The starting design is a 70-residue minibinder that lays two helices and an N-terminal loop against a transcriptional regulator from Mycobacterium. All structures and binding outcomes here are computed, not measured.

Target: MAHRFAIRRLGALPWPHGLGKNAGDTHPYKKLDTQLGSYLGDGRYDPAVHRRAYQSADPEYRRIVLDALNQMPWSIDLLDDVDAATTLARSSSLFDQPLPDDQSQWSDWARPYCTAKGLSRSWLGCPADIGPSRIADGRHRITYLRFHRPPEHEILVRVCGLPDNDNPGSPGIGKERSKPSAIRGH

Starting binder: MTSINGRPMTTEEFDIAARVITRHMEEVAARGDGSEESLAEFAALLSLFLALFRGYPASQRELARLRARR

Folding the sequences together gives this model.
């Protein structure tokens, strides 16, 4: 898949297919998955449910999600990091260049722009990655941004240069991004 | 005039970007190890800072030009 930089409005980005993550029992994302499961049931895997909970300003949804996201080290600087990266992208032809097709080479591309430790916390080195129908990387950071910026706010992202391919006759039909344990029949 | 989305940078946008780049440069400098990796990271940050400095005056000239058309 070819990727490129782009500037997008937060309101135009896809909604998450879930915010939980299979992690250690004390990890904030594990607790987030458990609490969203208790609050939303299987709706925690449905992007339309996340969109409606956000758009209705549901205070329990906001509390559950932000209680977890505020624990992440990246949350401290995210808002300024995103705005700075977005400003630099508008100001520099560096972001006009295509990204390598081989995704294993993306870390080499990013290395000149931040420290190895800072890269994972820096929007400049690792902006969200947006596919045609989903957030391929950065769904938690995007969700945090949505709670702190209006939908017209513009941010630097990486976008897939090709449409998201549905596998025709694909075995991945039953493979959800979500954990199947709560869903009978798998 | 600018790369993607080509609109002038405001002073507030410049200030935020400059603070963020400076913070990263300070973090690299605080390591103080002189390694090739740290020097390369500092040079890359400096290159971004210079791009910001070149873009800001051009943006201010464009904003002044747009205001003067009134």
């Amino acid at each position: 898949m070819a990727h490129r930089f782009a500037i997008r409005r937060l309101g135009a980005l896809p909604w998450p297919h879930g915010l939980g993550k299979n992690a250690g029992d004390t990890h904030p994302y594990k607790k987030l998955d458990t609490q969203l499961g208790s609050y939303l049931g299987d709706g925690r895997y449905d992007p339309a449910v996340h969109r409606r909970a956000y758009q209705s300003a549901d205070p329990e949804y906001r509390r559950i999600v932000l209680d977890a996201l505020n624990q992440m080290p990246w949350s401290i600087d995210l808002l300024d990091d995103v705005d700075a990266a977005t400003t630099l992208a508008r100001s520099s032809s560096l972001f006009d260049q295509p990204l390598p097709d081989d995704q294993s080479q993306w870390s080499d591309w990013a290395r000149p722009y931040c420290t190895a430790k800072g890269l994972s916390r820096s929007w400049l080195g690792c902006p969200a990655d947006i596919g045609p129908s989903r957030i391929a990387d950065g769904r938690h950071r995007i969700t945090y941004l949505r709670f702190h910026r209006p939908p017209e706010h513009e941010i630097l992202v990486r976008v897939c240069g090709l449409p998201d391919n549905d596998n025709p006759g694909s075995p991945g039909i039953g493979k959800e991004r979500s954990k199947p344990s709560a869903i009978r029949g798998h | 005039m600018t790369s993607i989305n080509g609109r002038p940078m405001t002073t507030e946008e410049f200030d935020i970007a400059a603070r963020v780049i400076t913070r990263h440069m300070e973090e690299v400098a605080a390591r103080g190890d002189g390694s090739e990796e740290s020097l390369a990271e500092f040079a890359a940050l400096l290159s971004l800072f210079l791009a910001l400095f070149r873009g800001y005056p051009a943006s201010q000239r464009e904003l002044a030009r747009l205001r003067a058309r009134r």

The binder's loop sets Ile4 against target Phe5, Ala6, Ile7 and Ala89. Its first helix follows the target from Asp77 to Leu88, and its second reaches target Pro112 and Tyr113. Each mutant is built on, and compared with, the best binder so far, the baseline.

S3Y/R31Q/A51H alters Ser3, which grazes target Arg90, Ala51, which grazes target Ser91 and Ser92, and Arg31, which has no steady partner. Following these mutations, predicted binding is severely impaired, with no reliable pose. The larger rings may crowd the interface's edge.

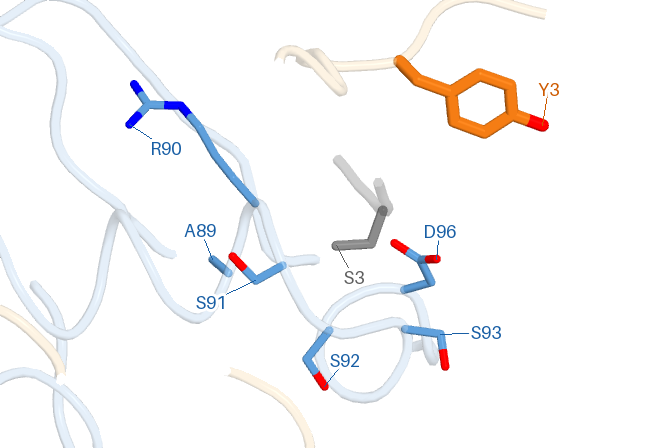
S3Y laid onto the baseline pose near target Arg90 to Ser93, with the old side chain gray, the new one orange and target residues blue. Here and below, any dashes link polar atoms that lie close in one sampled model; the description keeps to bonds found in a majority of the models.

R19A/R23K replaces Arg19, which brushes target Asp80, and Arg23, which forms salt bridges with target Asp77 and Asp81. Predicted affinity falls far behind the baseline's, and the placement is uncertain. Lysine keeps the charge, so this acidic patch may need arginine's broad guanidinium group, the charge at position 19, or both.

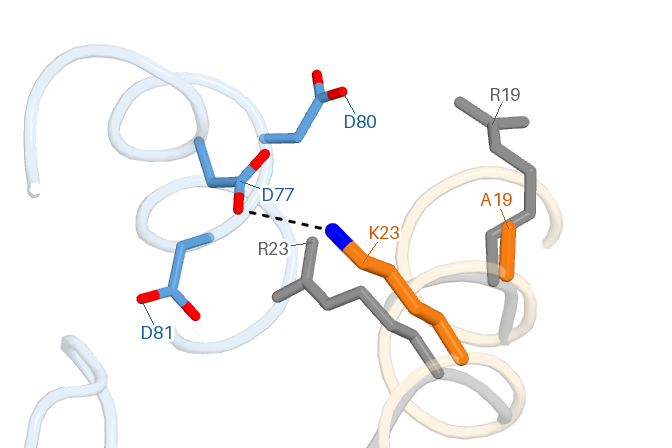
R19A/R23K beside target Asp77, Asp80 and Asp81.

Consider E41N/L48A, where Glu41 skims target Pro112 and its neighbours and Leu48 rests on target Tyr113. The pair worsens predicted binding. Asn41 only grazes Pro112, Ala48 meets target Leu88 instead, and binder Ala44 also loses Tyr113. Uncovering that aromatic ring is a plausible cost.

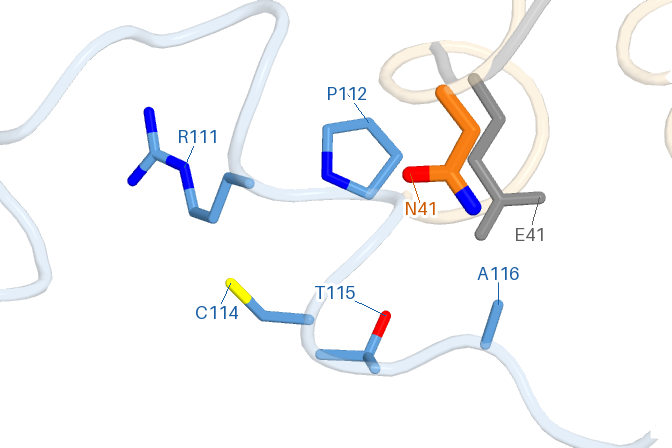
E41N near target Arg111, Pro112 and Ala116.

In R7I/E13D/E37L, the original Arg7 lies against target Arg90, a like charge, while pairing with target Glu154; Glu13 touches target Thr87, and Glu37 has no lasting contact. Modelled association is strongly disfavored, and no convincing pose emerges. Losing the salt bridge and shortening Glu13 may outweigh any relief of repulsion.

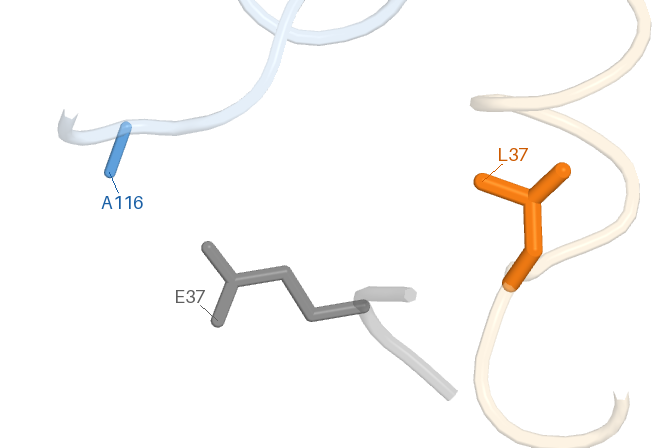
E37L laid onto the baseline pose near target Ala116.

E41M/A44G/L45M changes the second helix, where Ala44 sits against target Pro112 and Tyr113, while Glu41 and Leu45 just reach that proline. The predicted effect is detrimental. Met41 gains target Cys114 and Thr115, and Met45 gains Tyr113, but Gly44 keeps only glancing contact. Glycine's missing methyl and poor helix propensity may cost more than the methionines return.

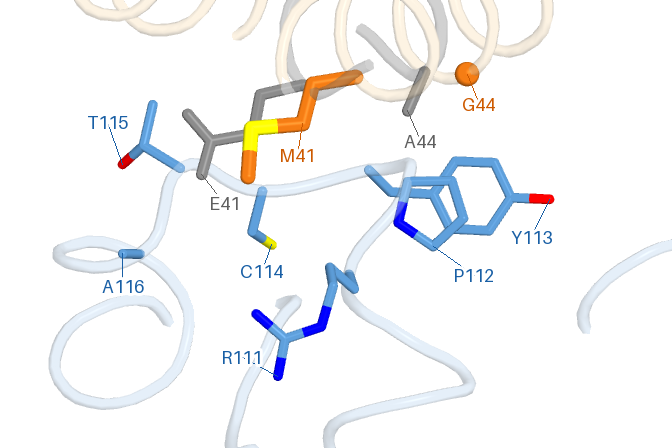
E41M/A44G alongside target Arg111 to Ala116.

S3G/I4L/S47E replaces Ser3, lightly touching target Arg90, Ile4, on the hydrophobic patch around target Ile7, and the unengaged Ser47. With these mutations the complex shows improved predicted binding, and this becomes the baseline. The pose shifts: Gly3 and Leu4 form backbone hydrogen bonds with target Arg90 and Ala89, respectively, and Leu4 adds target Phe95 and Asp96 to its contacts. Binder Glu41 takes over target Pro112 from Ala44, and binder Leu45 meets target Tyr113. A flexible glycine and a leucine free of beta branching may let the loop settle closer, though neither is tested alone.

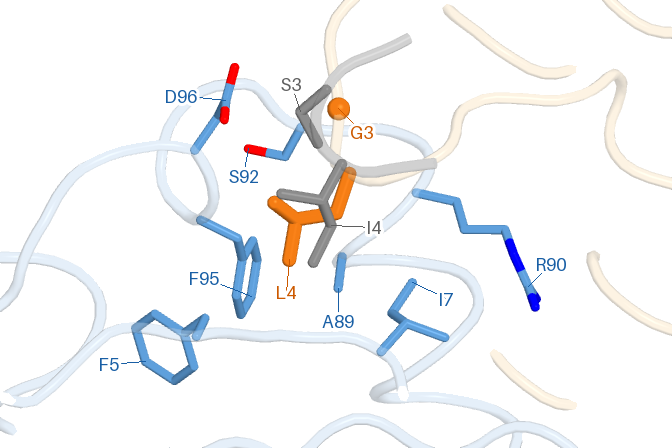
S3G/I4L among target Phe5, Ile7, Ala89, Arg90 and Phe95.

L4P/I16T/P57K changes that embedded Leu4, along with Ile16, which touches target Asp80, and Pro57, which has no steady contact. Computed affinity trails the baseline's by a wide margin, without a dependable pose. Proline is a natural suspect, since it constrains the backbone and lacks an amide hydrogen where the loop hydrogen-bonds to the target.

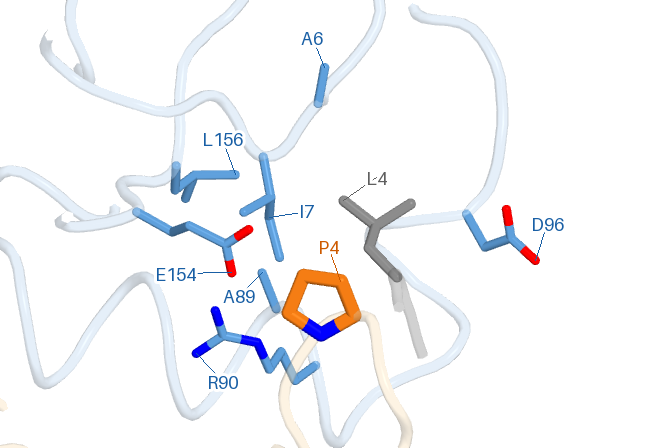
L4P laid onto the baseline pose near target Ile7, Ala89 and Asp96.

Take T2Y/V20N/A44I. Thr2 skims target Ser93 and Asp96, Val20 nestles against target Asp80, Asp81 and Ala84, and Ala44 now meets target Trp109. The combination greatly worsens predicted binding and leaves the pose unresolved. Polar asparagine may suit valine's snug site poorly, and isoleucine may be too bulky at position 44.

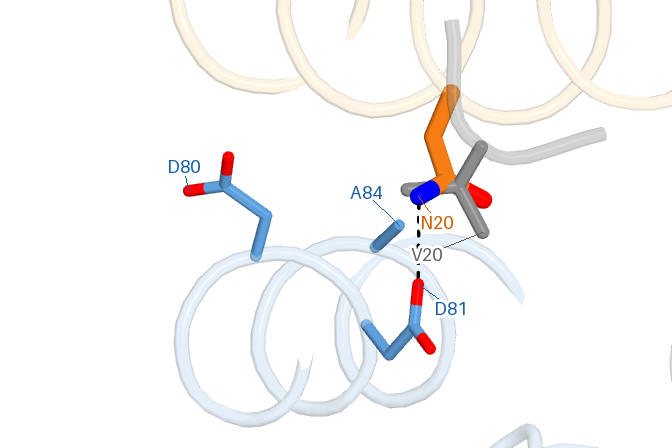
V20N facing target Asp80, Asp81 and Ala84.

I16W/E41Y puts aromatics where Ile16 contacts target Asp80 and Glu41 contacts target Pro112. For this binder, predicted association is heavily disfavored, with no trustworthy placement. Either site may lack room for a large ring.

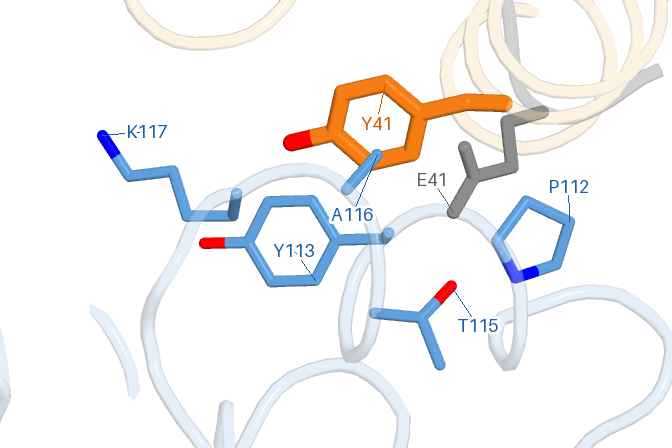
E41Y near target Pro112, Tyr113 and Ala116.

L4Y/I16R/R23S alters Leu4 on the hydrophobic patch, Ile16 beside target Asp80, and Arg23, which bridges target Asp77 and Asp81. The computed effect is severely detrimental, and no clear pose is found. Serine cannot make those salt bridges, and tyrosine may overfill leucine's site.

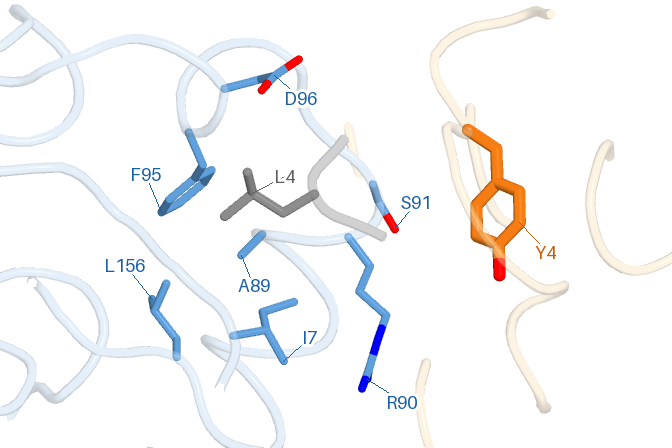
L4Y laid onto the baseline pose near target Ile7, Ala89 and Phe95.

G34R/L66Q changes Gly34, in the loop between the helices, and Leu66, near the C-terminus; neither touches the target consistently. Following these mutations, modelled binding improves, and both are carried forward. The new residues make no steady contact either, so the contacts do not explain the gain.

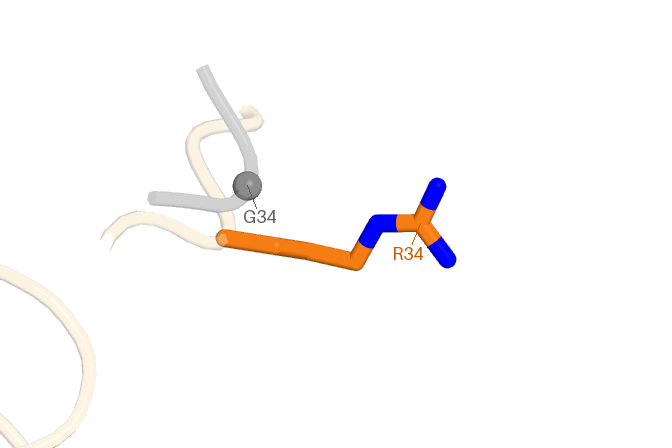
G34R, with no target residue near enough to draw.

In T2H/G3Q/H24S, the outgoing Thr2 and Gly3 lightly touch the target around Ser91 and Ser92, and His24 leans on target Leu119. Predicted affinity trails the baseline's. His2 meets target Asp96, Gln3 only grazes it, and Ser24 has no steady partner. Binder Arg7 gains a salt bridge to target Glu154, but Leu4 loses Asp96 and its hydrogen bond to target Ala89, while binder Val20 loses target Asp81. A displaced loop and the missing histidine could both contribute.

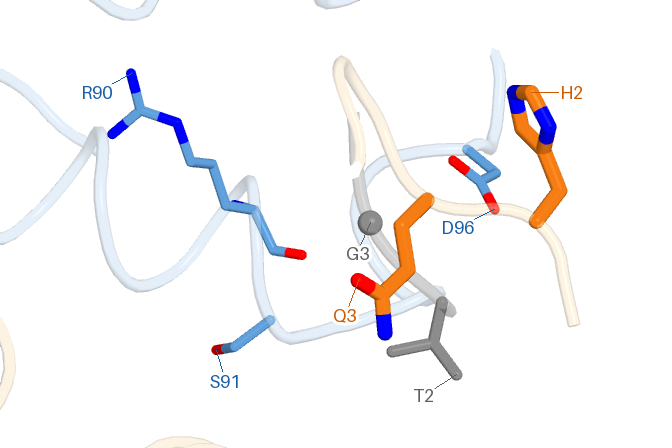
T2H/G3Q near target Arg90, Ser91 and Asp96, with the old binder laid onto the new pose.

Now consider H24Y/F53A, which replaces His24, against target Leu119, and Phe53, which has no regular target contact. It sharply worsens predicted binding. The binder adopts a different pose, with Tyr24 disengaged and Ala53 against target Ala84. Perhaps tyrosine cannot fit where histidine does.

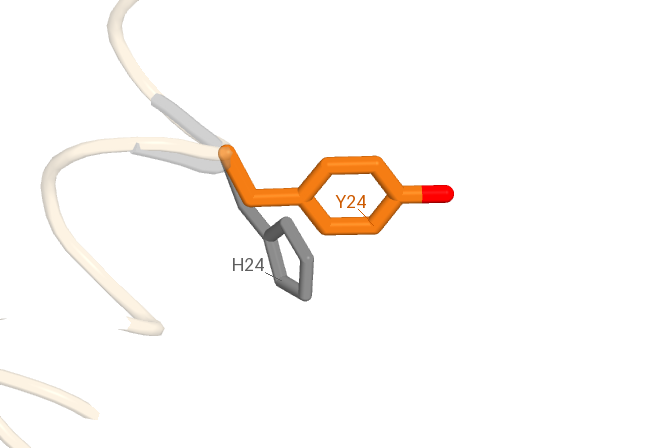
H24Y, with the old binder laid onto the new pose and no target residue close enough to draw.

I16T/F53A/P57V changes Ile16, on target Asp80, and two residues without stable target contacts, Phe53 and Pro57. Predicted association is favored over the baseline, which this mutant replaces. Thr16 keeps Asp80, while Ala53 and Val57 remain unengaged. Elsewhere, binder Val20, Ala40 and Glu47 gain target Leu124, Pro112 and Trp109, respectively. A smaller, polar threonine may suit the neighbouring aspartate, though the credit cannot be divided. Since I16T and F53A are tolerated here, their earlier setbacks more likely reflect the accompanying mutations.

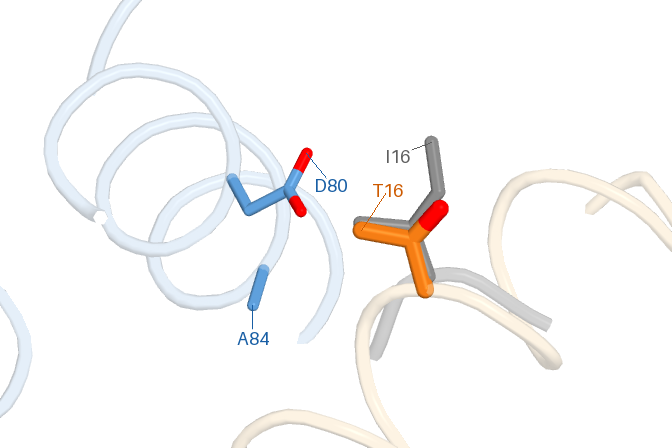
I16T beside target Asp80 and Ala84.

H24K/A40G replaces His24, on target Leu119, and Ala40, on target Pro112. The effect on predicted binding is unfavorable. Lys24 forms a salt bridge with target Asp81 and touches target Leu124, but Gly40 loses its contact. Binder Val20 loses Leu124, and hydrogen bonds from binder Gly3 and Glu41 to the target backbone at Arg90 and Leu119 disappear. The new charge pair apparently cannot repay these scattered losses.

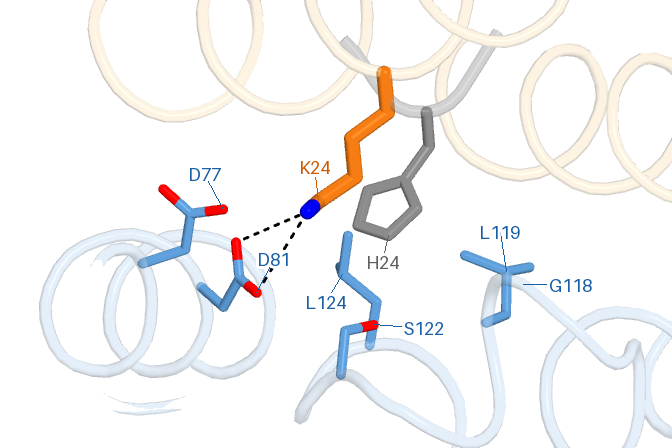
H24K near target Asp81, Leu119 and Leu124.

The best design combines S3G/I4L/S47E, G34R/L66Q and I16T/F53A/P57V. Its interface is confidently modelled, and it is predicted to bind far better than the start.

Best binder: MTGLNGRPMTTEEFDTAARVITRHMEEVAARGDRSEESLAEFAALLELFLALARGYVASQRELARQRARR

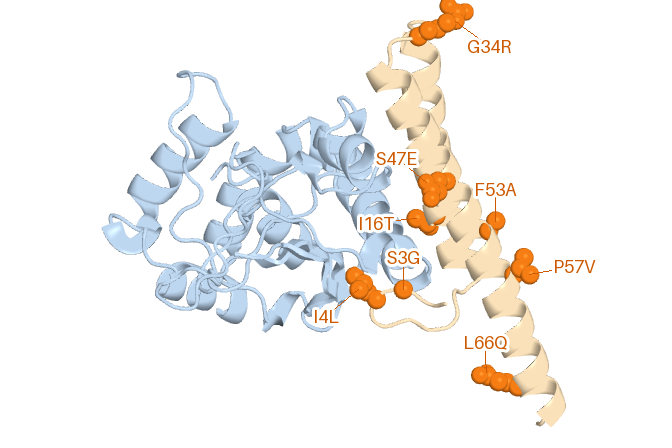
The whole final complex, with the target pale blue, the binder pale orange and side chains that differ from the start as orange spheres.

For this target, the predictions favor a binder loop that pairs backbone to backbone with target Ala89 and Arg90, with glycine at position 3 and leucine at 4 covering the patch around target Ile7 and Phe95. On the first helix, they favor Arg19 and Arg23 opposite target Asp77, Asp80 and Asp81, compact Thr16 and Val20 alongside, and His24 against target Leu119. On the second, small alanines at 40 and 44 meet target Pro112 and Tyr113, and Glu41 hydrogen-bonds to the target backbone at Gly118 and Leu119. Binder Leu48 supplies hydrophobic bulk among target Leu88, Phe95, Trp109 and Tyr113, with binder Ile21 and Leu52 also covering Leu88.

The predictions argue against proline at binder position 4, large aromatics at 4, 16, 24 or 41, glycine at 40 or 44, asparagine at 20, and giving up Arg23 or Leu48. Every mutant carries several changes, so each of these preferences remains an inference.